Target, a thioredoxin-dependent peroxiredoxin from Mesorhizobium camelthorni (possibly one domain of it): MLQNGDIFPSLTFARAGGGEIHLPGDLAGRFGVILFHRGSWCPYCNAQLAEFARAADTFAEEGIRVVSVSVDDREKSEALADKHKLGFPVGYGADVRAVSAATGAFVNEDPQCLQATGFVINPEGRIVTAVYSTRAIGRLMPTDVLNFVRHLKSLANN

Starting binder, an 86-residue miniprotein: GLSAEEIRELIDEFARSKGLDPDEFFEYQFYFGEDGDRNIVYIIFYPPDDDEGDDDVYKDITEEMYRFVQRELSRQFPDMRVLRAA

Backbone model:
């Protein structure tokens, strides 16, 4: 069960292209975005990831790193990353029940997958916002992230 | 503290009281955030994807649902601020 201010739970995923993703540690030192999504079959997930790919230069300027994770197998996840030229880590083969238990992400049963669930974490790994969606459309988008991060930065300067 | 499952359970409870299937009638998301020392929940409702012409019924029911959730969360979590996105 996750709330704002909590440290994001320790989760490890296989990484498309080789290696592993270790959360939240791999995102430490900058703002992090963690995107659980329904999989490469979902057109809304494809659109979301394409938008994050287009935001890459702005996110680099703002000090924001992105990770996405789904239940897709390695081949589907590598194809998704290649299709959208994703420059950020893509986790695959996620255990739906383990992720849901750790994060509160909702589960779609048929096909079995995570519903879109997004987190923004600060440089210490603390959750500063979380977006939970019950179905296909609602999800964290790059503009939402930029607005939240810029707002938080403005508060820190005061 | 408040969890996403607790919000879902309240929405399910409201839907059942109206004879609705929450998974078929409502599409929504919620944001957890902060404003000073107060936790905030924003709830956003998405209109039905199809053009079957029940927008006014949907708007009325989602407003009732929002007020129910807001009332119940305020009772259980008095330091929580519940907001609806415009």
């Amino acid at each position: 069960m996750l709330q704002n201010g909590d440290i994001f739970p320790s989760l490890t995923f296989a990484r498309a292209g080789g290696g592993e993703i270790h959360l939240p540690g791999d995102l430490a030192g900058r703002f992090g975005v963690i995107l659980f999504h329904r999989g490469s079959w979902c057109p809304y997930c494809n659109a979301q990831l394409a938008e994050f790919a287009r935001a890459a230069d702005t996110f680099a300027e703002e000090g924001i790193r992105v990770v996405s994770v789904s239940v897709d197998d390695r081949e589907k996840s590598e194809a998704l990353a290649d299709k959208h030229k994703l420059g950020f880590p893509v986790g695959y083969g996620a255990d739906v029940r383990a992720v849901s238990a750790a994060t509160g992400a909702f589960v779609n049963e048929d096909p079995q997958c995570l519903q879109a669930t997004g987190f923004v974490i600060n440089p210490e790994g603390r959750i500063v916002t979380a977006v939970y969606s019950t179905r296909a459309i609602g999800r964290l988008m790059p503009t939402d992230v930029l607005n939240f991060v810029r707002h938080l930065k403005s508060l820190a300067n005061n | 503290g408040l969890s996403a499952e607790e919000i879902r359970e309240l929405i399910d409870e409201f839907a059942r009281s109206k004879g609705l299937d929450p998974d078929e009638f409502f599409e929504y998301q919620f944001y957890f955030g902060e404003d000073g020392d107060r936790n905030i929940v924003y709830i956003i409702f998405y209109p039905p994807d199809d053009d079957e012409g029940d927008d006014d019924v949907y708007k009325d029911i989602t407003e009732e649902m929002y007020r129910f959730v807001q009332r119940e969360l305020s009772r259980q979590f008095p330091d929580m601020r519940v907001l609806r996105a415009a």

The site centered on a target strand, Val128 to Ser133, and the following loop, Thr134 to Leu140. The binder's first strand paired with this stretch through backbone hydrogen bonds, while its N-terminus and first helix lay against the target's Met1, Phe106 and Tyr132. Every structure and outcome here was computed, and none was measured in a laboratory.

## Step 1: Gln29→Met

The binder's Gln29, in the first strand, touched the target's Val131, Ser133 and Gly138 and hydrogen-bonded to the backbone of Arg139. The calculation favored methionine over the starting design, and it was kept. Met29 gave up the hydrogen bond but lay against all four residues. A flexible, nonpolar chain probably suited the surface around Val131 better than an amide.

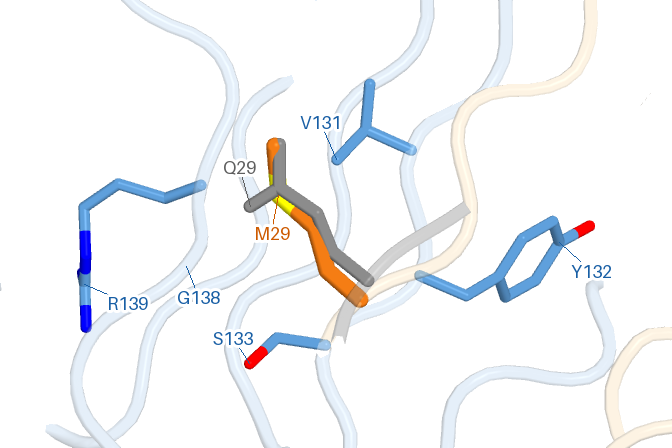
Gln29→Met beside the target's Val131, Ser133, Gly138 and Arg139, with the old side chain gray, the new one orange and target residues blue. In every panel, a dashed line is a polar contact in that particular model; the text follows the consensus of the predictions, so the two can differ.

## Step 2: Arg8→Lys

In the binder's first helix, Arg8 rested on the target's Phe106. Lysine was favored and carried forward. It touched Thr134 as well as Phe106, and the backbones of the binder's Gly1 and Glu24 gained hydrogen bonds to the target's Gln3 and Arg135, respectively. The slimmer side chain may have let the helix settle while keeping its charge.

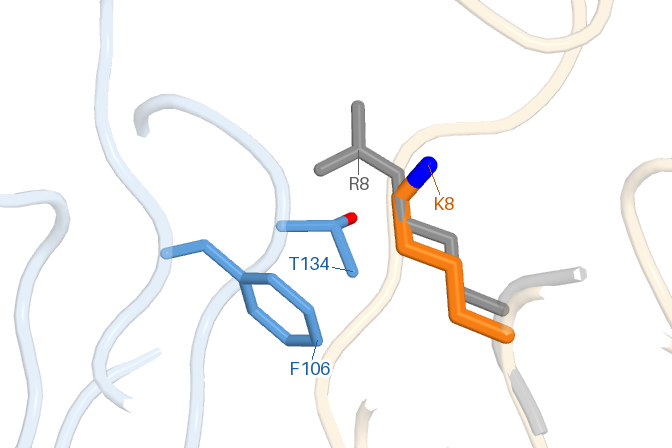
Arg8→Lys with the target's Phe106 and Thr134.

## Step 3: Glu27→Val

Glu27, in the binder's first strand, touched the target's Arg135 and Ile137, formed a salt bridge with Arg135 and hydrogen-bonded to the backbone of Ala136 and Ile137. Valine was strongly disfavored, and no reliable binding mode emerged. Its short hydrocarbon side chain cannot accept hydrogen bonds, which likely left the target loop without a partner.

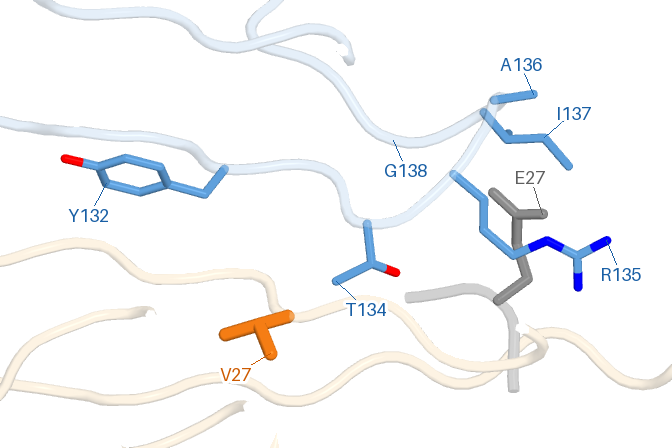
Glu27→Val, overlaid on the earlier design's pose, with the target's Arg135, Ala136 and Ile137.

## Step 4: Tyr28→Val + Tyr46→Ile

The binder's strand residue Tyr28 touched the target's Thr134 and held it through backbone hydrogen bonds, while Tyr46, in a loop, lay against Ile137 and Gly138. Favored by the calculation, this pair became the best design so far.

Val28 preserved the Thr134 contacts, and Ile46 touched only Ile137. The binder's Glu27 lost its salt bridge but gained a hydrogen bond to the target's Gly138 backbone; Glu24 lost its bond to Arg135, and Met29 its contact with Ser133. Valine suits strands and isoleucine suits a nonpolar neighbor, but neither substitution can be credited alone.

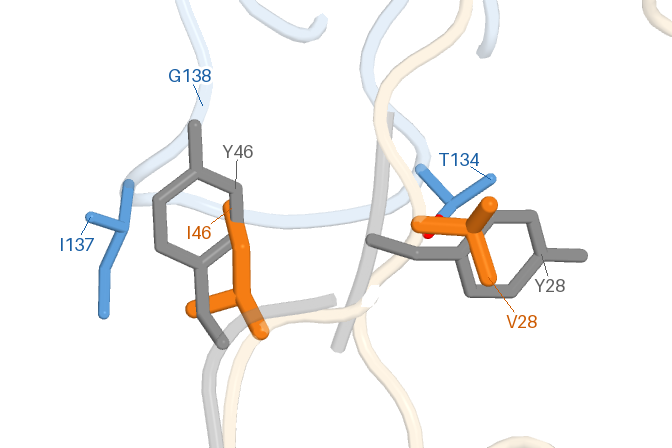
Tyr28→Val + Tyr46→Ile with the target's Thr134, Ile137 and Gly138.

## Step 5: Asp23→Asn + Glu24→Pro

In the loop before the binder's first strand, the Asp23 backbone hydrogen-bonded to the target's Arg135, which Glu24 only grazed. The calculation strongly disfavored the pair and could not place the binder with confidence. Removing two negative charges near an arginine could have been responsible, as could proline's constraint on the backbone.

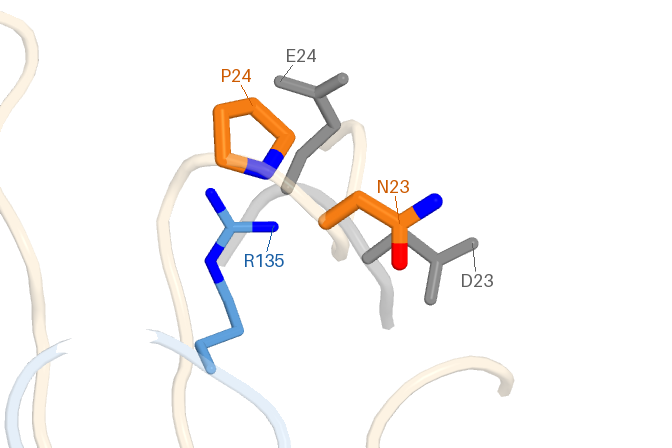
Asp23→Asn + Glu24→Pro near the target's Arg135.

## Step 6: Phe30→Tyr + Tyr31→Gln

The binder's Phe30 lay against the target's Phe106 and Tyr132 and paired with the Tyr132 backbone. Its strand neighbor Tyr31 touched Val131 and hydrogen-bonded to Asp144. This combination was heavily disfavored. Tyr30 retained the old contacts, whereas Gln31 reached only Val131. The cost might have come from a hydroxyl entering an aromatic patch, from losing Asp144, or both.

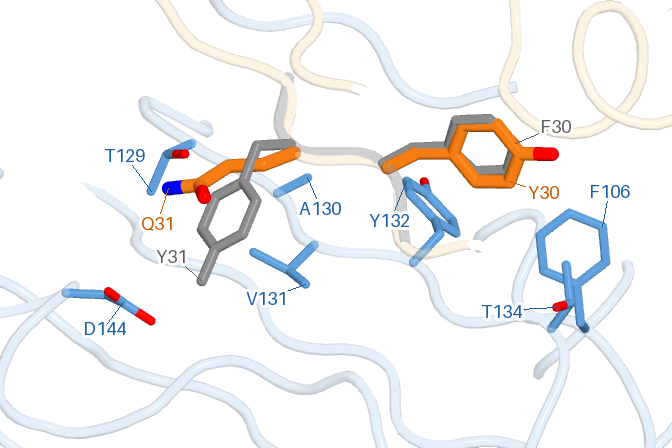
Phe30→Tyr + Tyr31→Gln with the target's Phe106, Val131, Tyr132 and Asp144.

## Step 7: Glu27→Ser + Ile46→His

The binder's Glu27 now hydrogen-bonded to the target backbone at Ala136, Ile137 and Gly138, and Ile46 touched Ile137. The pair was disfavored by a wide margin. Both new residues touched Ile137, but serine kept only the hydrogen bond to that residue. The binder also shifted, bringing its Lys8 near the like-charged target Arg135, although its Asp12 gained a salt bridge there. Serine was probably too short to engage the whole loop, and histidine may have added to the cost.

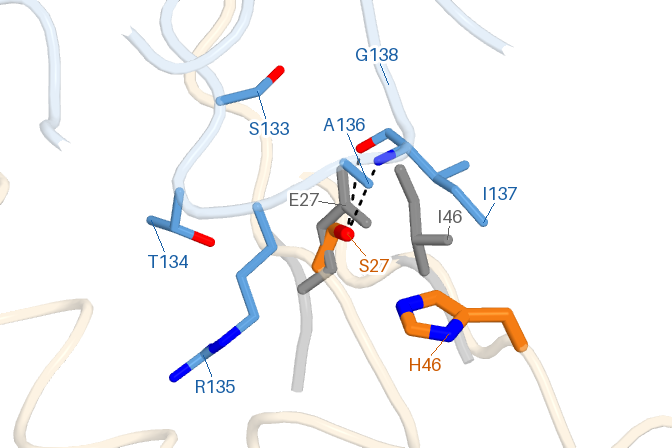
Glu27→Ser + Ile46→His along the target loop from Arg135 to Gly138.

## Step 8: Gly1→Leu + Met29→Phe

The binder's terminal Gly1 brushed the target's Gln3, and Met29 lay against Val131, Gly138 and Arg139. Together, the substitutions were strongly disfavored. Leu1 remained marginal to the interface, while Phe29 traded Arg139 for Ser133. A rigid ring may have fitted less well than methionine, though the leucine's effect was not separated out.

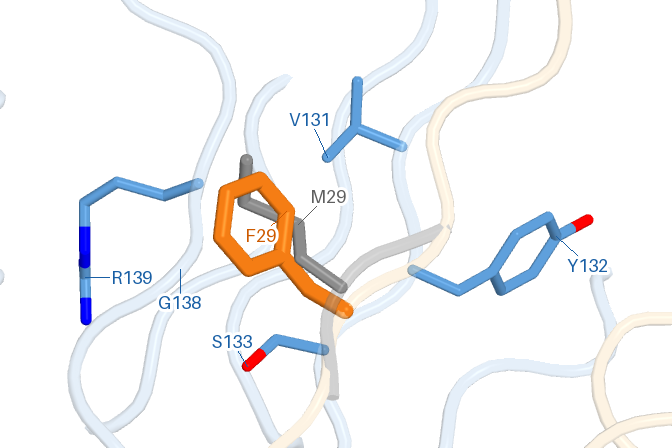
Met29→Phe with the target's Val131, Ser133, Gly138 and Arg139.

## Step 9: Glu27→Arg

This step reversed the charge of the binder's Glu27, which lay against the target's Arg135 and bonded to the loop backbone. Arginine was sharply disfavored, leaving no dependable pose. It donates hydrogen bonds where the loop appeared to need an acceptor, and Arg135 would be expected to repel it.

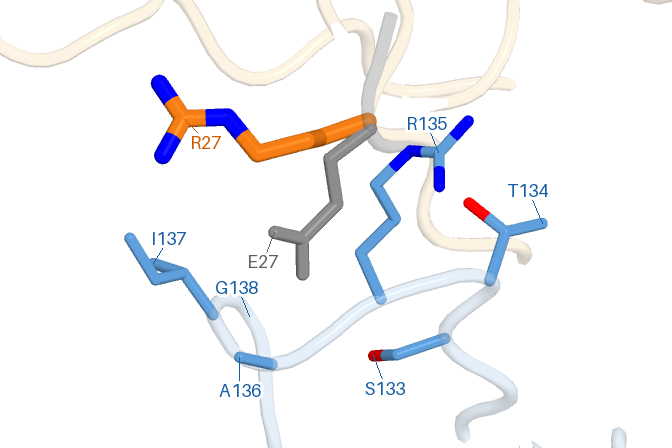
Glu27→Arg with the target's Arg135, Ala136, Ile137 and Gly138.

## Step 10: Glu27→Leu

Besides its hydrogen bonds, the binder's Glu27 had close contact with the target's Arg135 and Ile137, the latter a natural partner for leucine. The calculation strongly disfavored the substitution, and the binder's placement became uncertain. Nonpolar contact apparently could not replace the polar interactions.

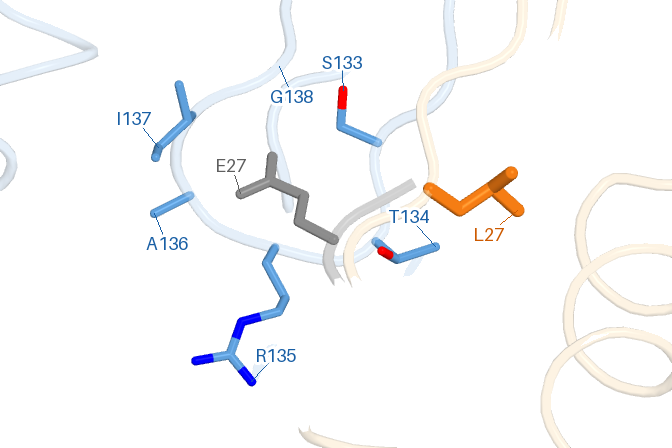
Glu27→Leu, overlaid on the earlier design's pose, beside target residues Arg135 to Gly138.

## Step 11: Ser3→Asp

Just ahead of the binder's first helix, Ser3 touched the target's Met1. Aspartate was heavily disfavored. It made no lasting target contact, and the binder's Ala4 moved from the target's Phe106 and Tyr132 toward Met1. A charge beside the nonpolar methionine may have displaced the start of the helix.

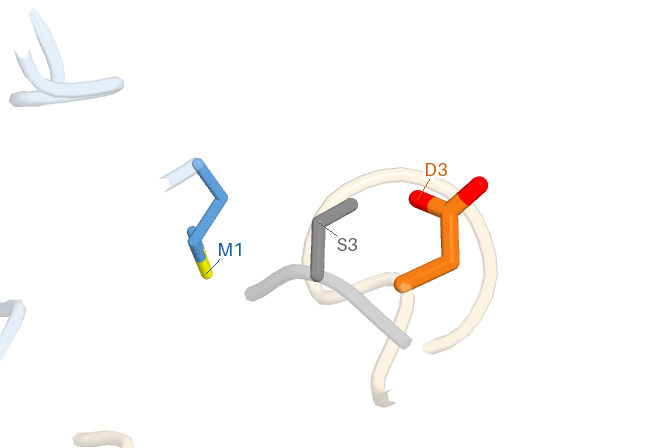
Ser3→Asp near the target's Met1.

## Step 12: Glu27→Gln

Glutamine offered nearly the shape of the binder's Glu27, which bonded to the target backbone from Ala136 to Gly138, without its charge. It was strongly disfavored, and no trustworthy complex was predicted. This pointed to the carboxylate itself, whose two charged oxygens can accept hydrogen bonds from several backbone NH groups at once.

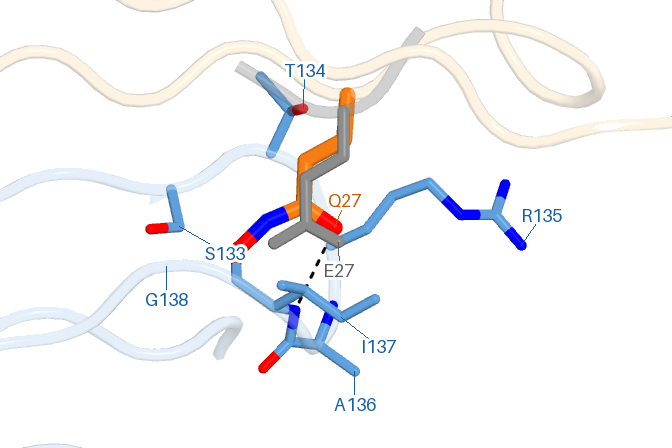
Glu27→Gln with the target's Arg135, Ala136, Ile137 and Gly138.

## Step 13: Ala4→Val

At the start of the binder's first helix, Ala4 sat against the target's Phe106 and Tyr132. The calculation disfavored valine by a large margin. Val4 kept both contacts and added Gly104, but the binder's Ser3 lost the target's Met1. The extra bulk probably nudged the helix out of position.

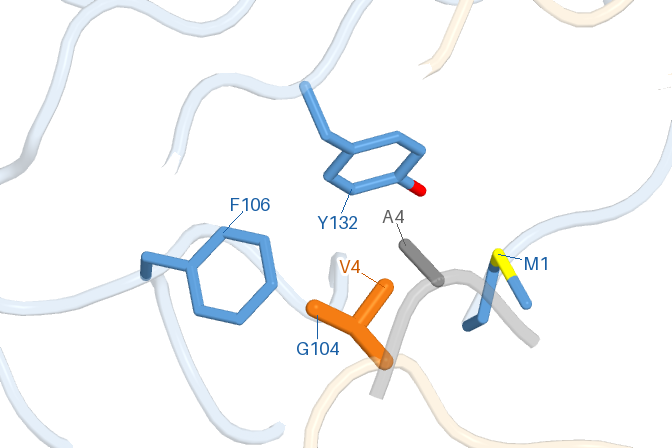
Ala4→Val with the target's Met1, Gly104, Phe106 and Tyr132.

## Step 14: Glu27→Asn

Asparagine put a shorter, neutral group where the binder's Glu27 bonded to the target loop. It was markedly disfavored. Asn27 touched only Arg135, with no bonds to the loop backbone, and the binder's Phe32 lost its hydrogen bond to the target's Asn4. It seemed to lack both the reach and the charge required.

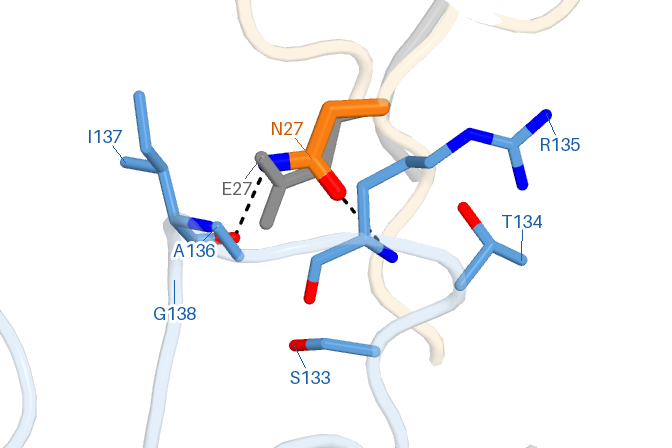
Glu27→Asn beside target residues Arg135 to Gly138.

## Step 15: Glu5→Arg

Glu5, in the binder's first helix, made only glancing contact with the target's Met1 and Phe106. Arginine was favored by the calculation and joined the best design so far. Arg5 lay against Met1 and hydrogen-bonded to both the backbone and side chain of the target's Ser100. The binder's Glu24 also regained its bond to Arg135, and Phe30 reached Thr134. Arginine's length and donor groups likely put an underused position to work.

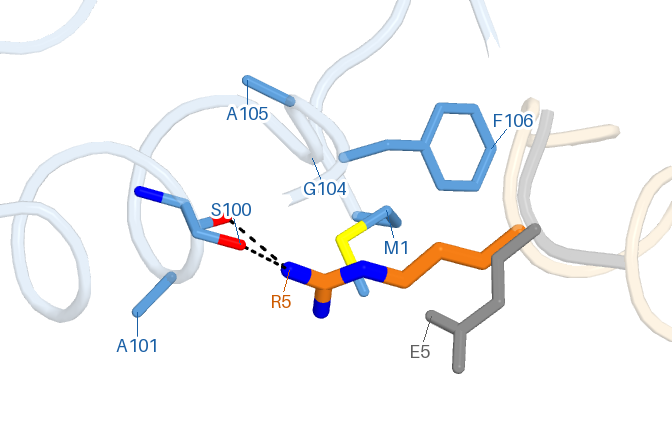
Glu5→Arg with the target's Met1, Ser100 and Phe106.

## Step 16: Ala4→Leu

Leucine, which suits helices better than valine, replaced the binder's Ala4 against the target's Phe106 and Tyr132. The variant was strongly disfavored. Leu4 added contact with Met1, but the binder's Leu2, Ser3 and Glu24 lost their respective links to the target's Gln3, Met1 and Arg135. With valine, this suggested that size was the obstacle.

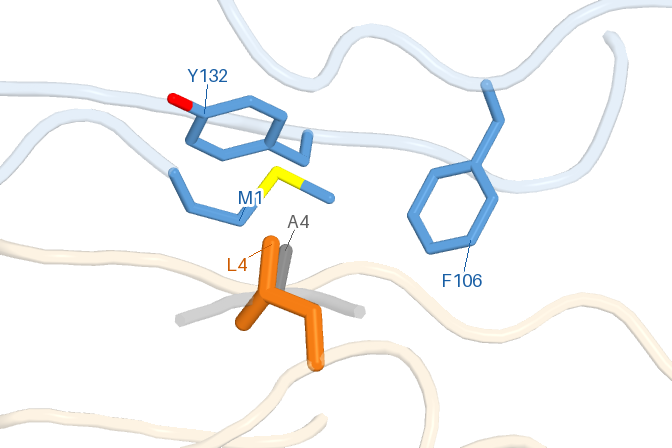
Ala4→Leu with the target's Met1, Phe106 and Tyr132.

## Step 17: Glu24→Asp

The binder's loop residue Glu24 hydrogen-bonded through its backbone to the target's Arg135. Despite the conserved charge, the calculation heavily disfavored aspartate. Asp24 scarcely reached Arg135, and the binder's N-terminal region lost contacts with the target's Gln3 and Tyr132. The loop's shape may have changed, but the contacts did not explain so large an effect.

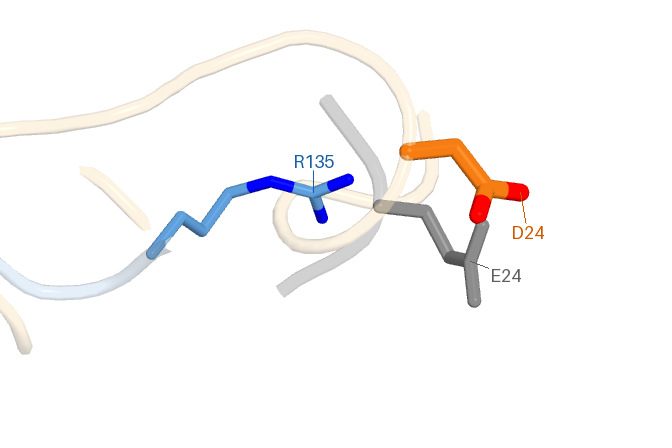
Glu24→Asp near the target's Arg135.

## Step 18: Tyr31→Gln

The binder's Tyr31 now touched the target's Thr129, Val131 and Asp144. Glutamine was neither favored nor disfavored, so tyrosine stayed. Gln31 touched only Val131, while the binder's Phe32 gained a backbone hydrogen bond to Thr129. This tolerance suggested that Phe30→Tyr caused most of the loss in step 6, although the background design had since changed.

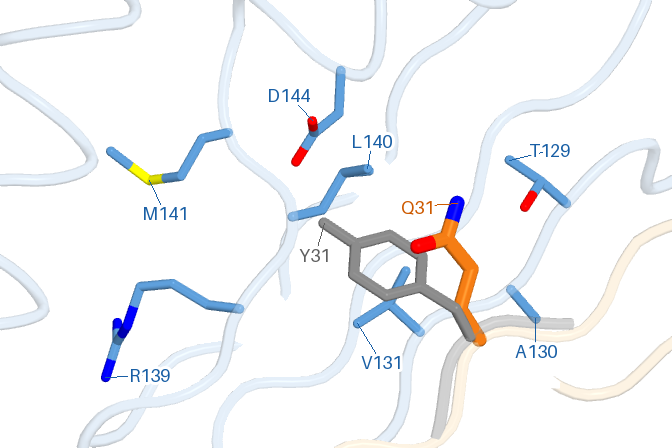
Tyr31→Gln with the target's Thr129, Val131 and Asp144.

## The resulting design and its target

The best design overall came from step 15: GLSAREIKELIDEFARSKGLDPDEFFEVMFYFGEDGDRNIVYIIFIPPDDDEGDDDVYKDITEEMYRFVQRELSRQFPDMRVLRAA

It carried Glu5→Arg + Arg8→Lys + Tyr28→Val + Gln29→Met + Tyr46→Ile. The calculation strongly favored it over the start and predicted its interface with confidence.

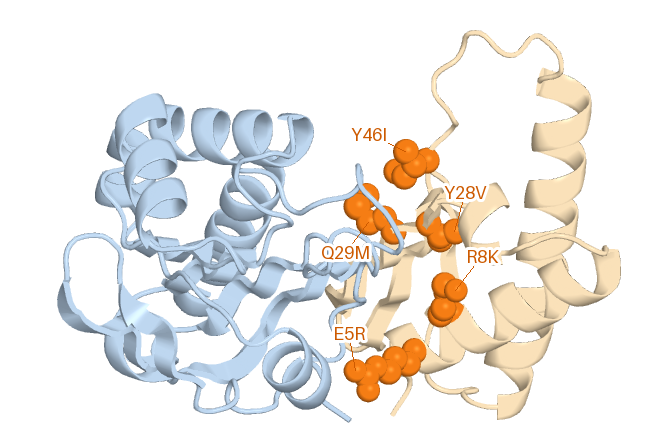
The final complex, with the target pale blue, the binder pale orange and side chains that differ from the start as orange spheres.

The predictions favor a binder strand whose residues 28, 30 and 32 pair with the target's Thr134, Tyr132 and Ala130, together with glutamate at binder position 27 to engage the backbone from Ala136 to Gly138. Along that strand they favor flexible, nonpolar methionine at 29 and probably phenylalanine at 30, while 31 tolerates glutamine. Valine at 28 and isoleucine at 46 are supported as a pair. In the binder's helix they favor a small residue at 4, arginine at 5 reaching the target's Ser100, and lysine at 8 beside Phe106.

They argue against replacing the binder's Glu27, adding bulk at 4, placing aspartate at 3, or altering the Asp23 and Glu24 loop beside the target's Arg135.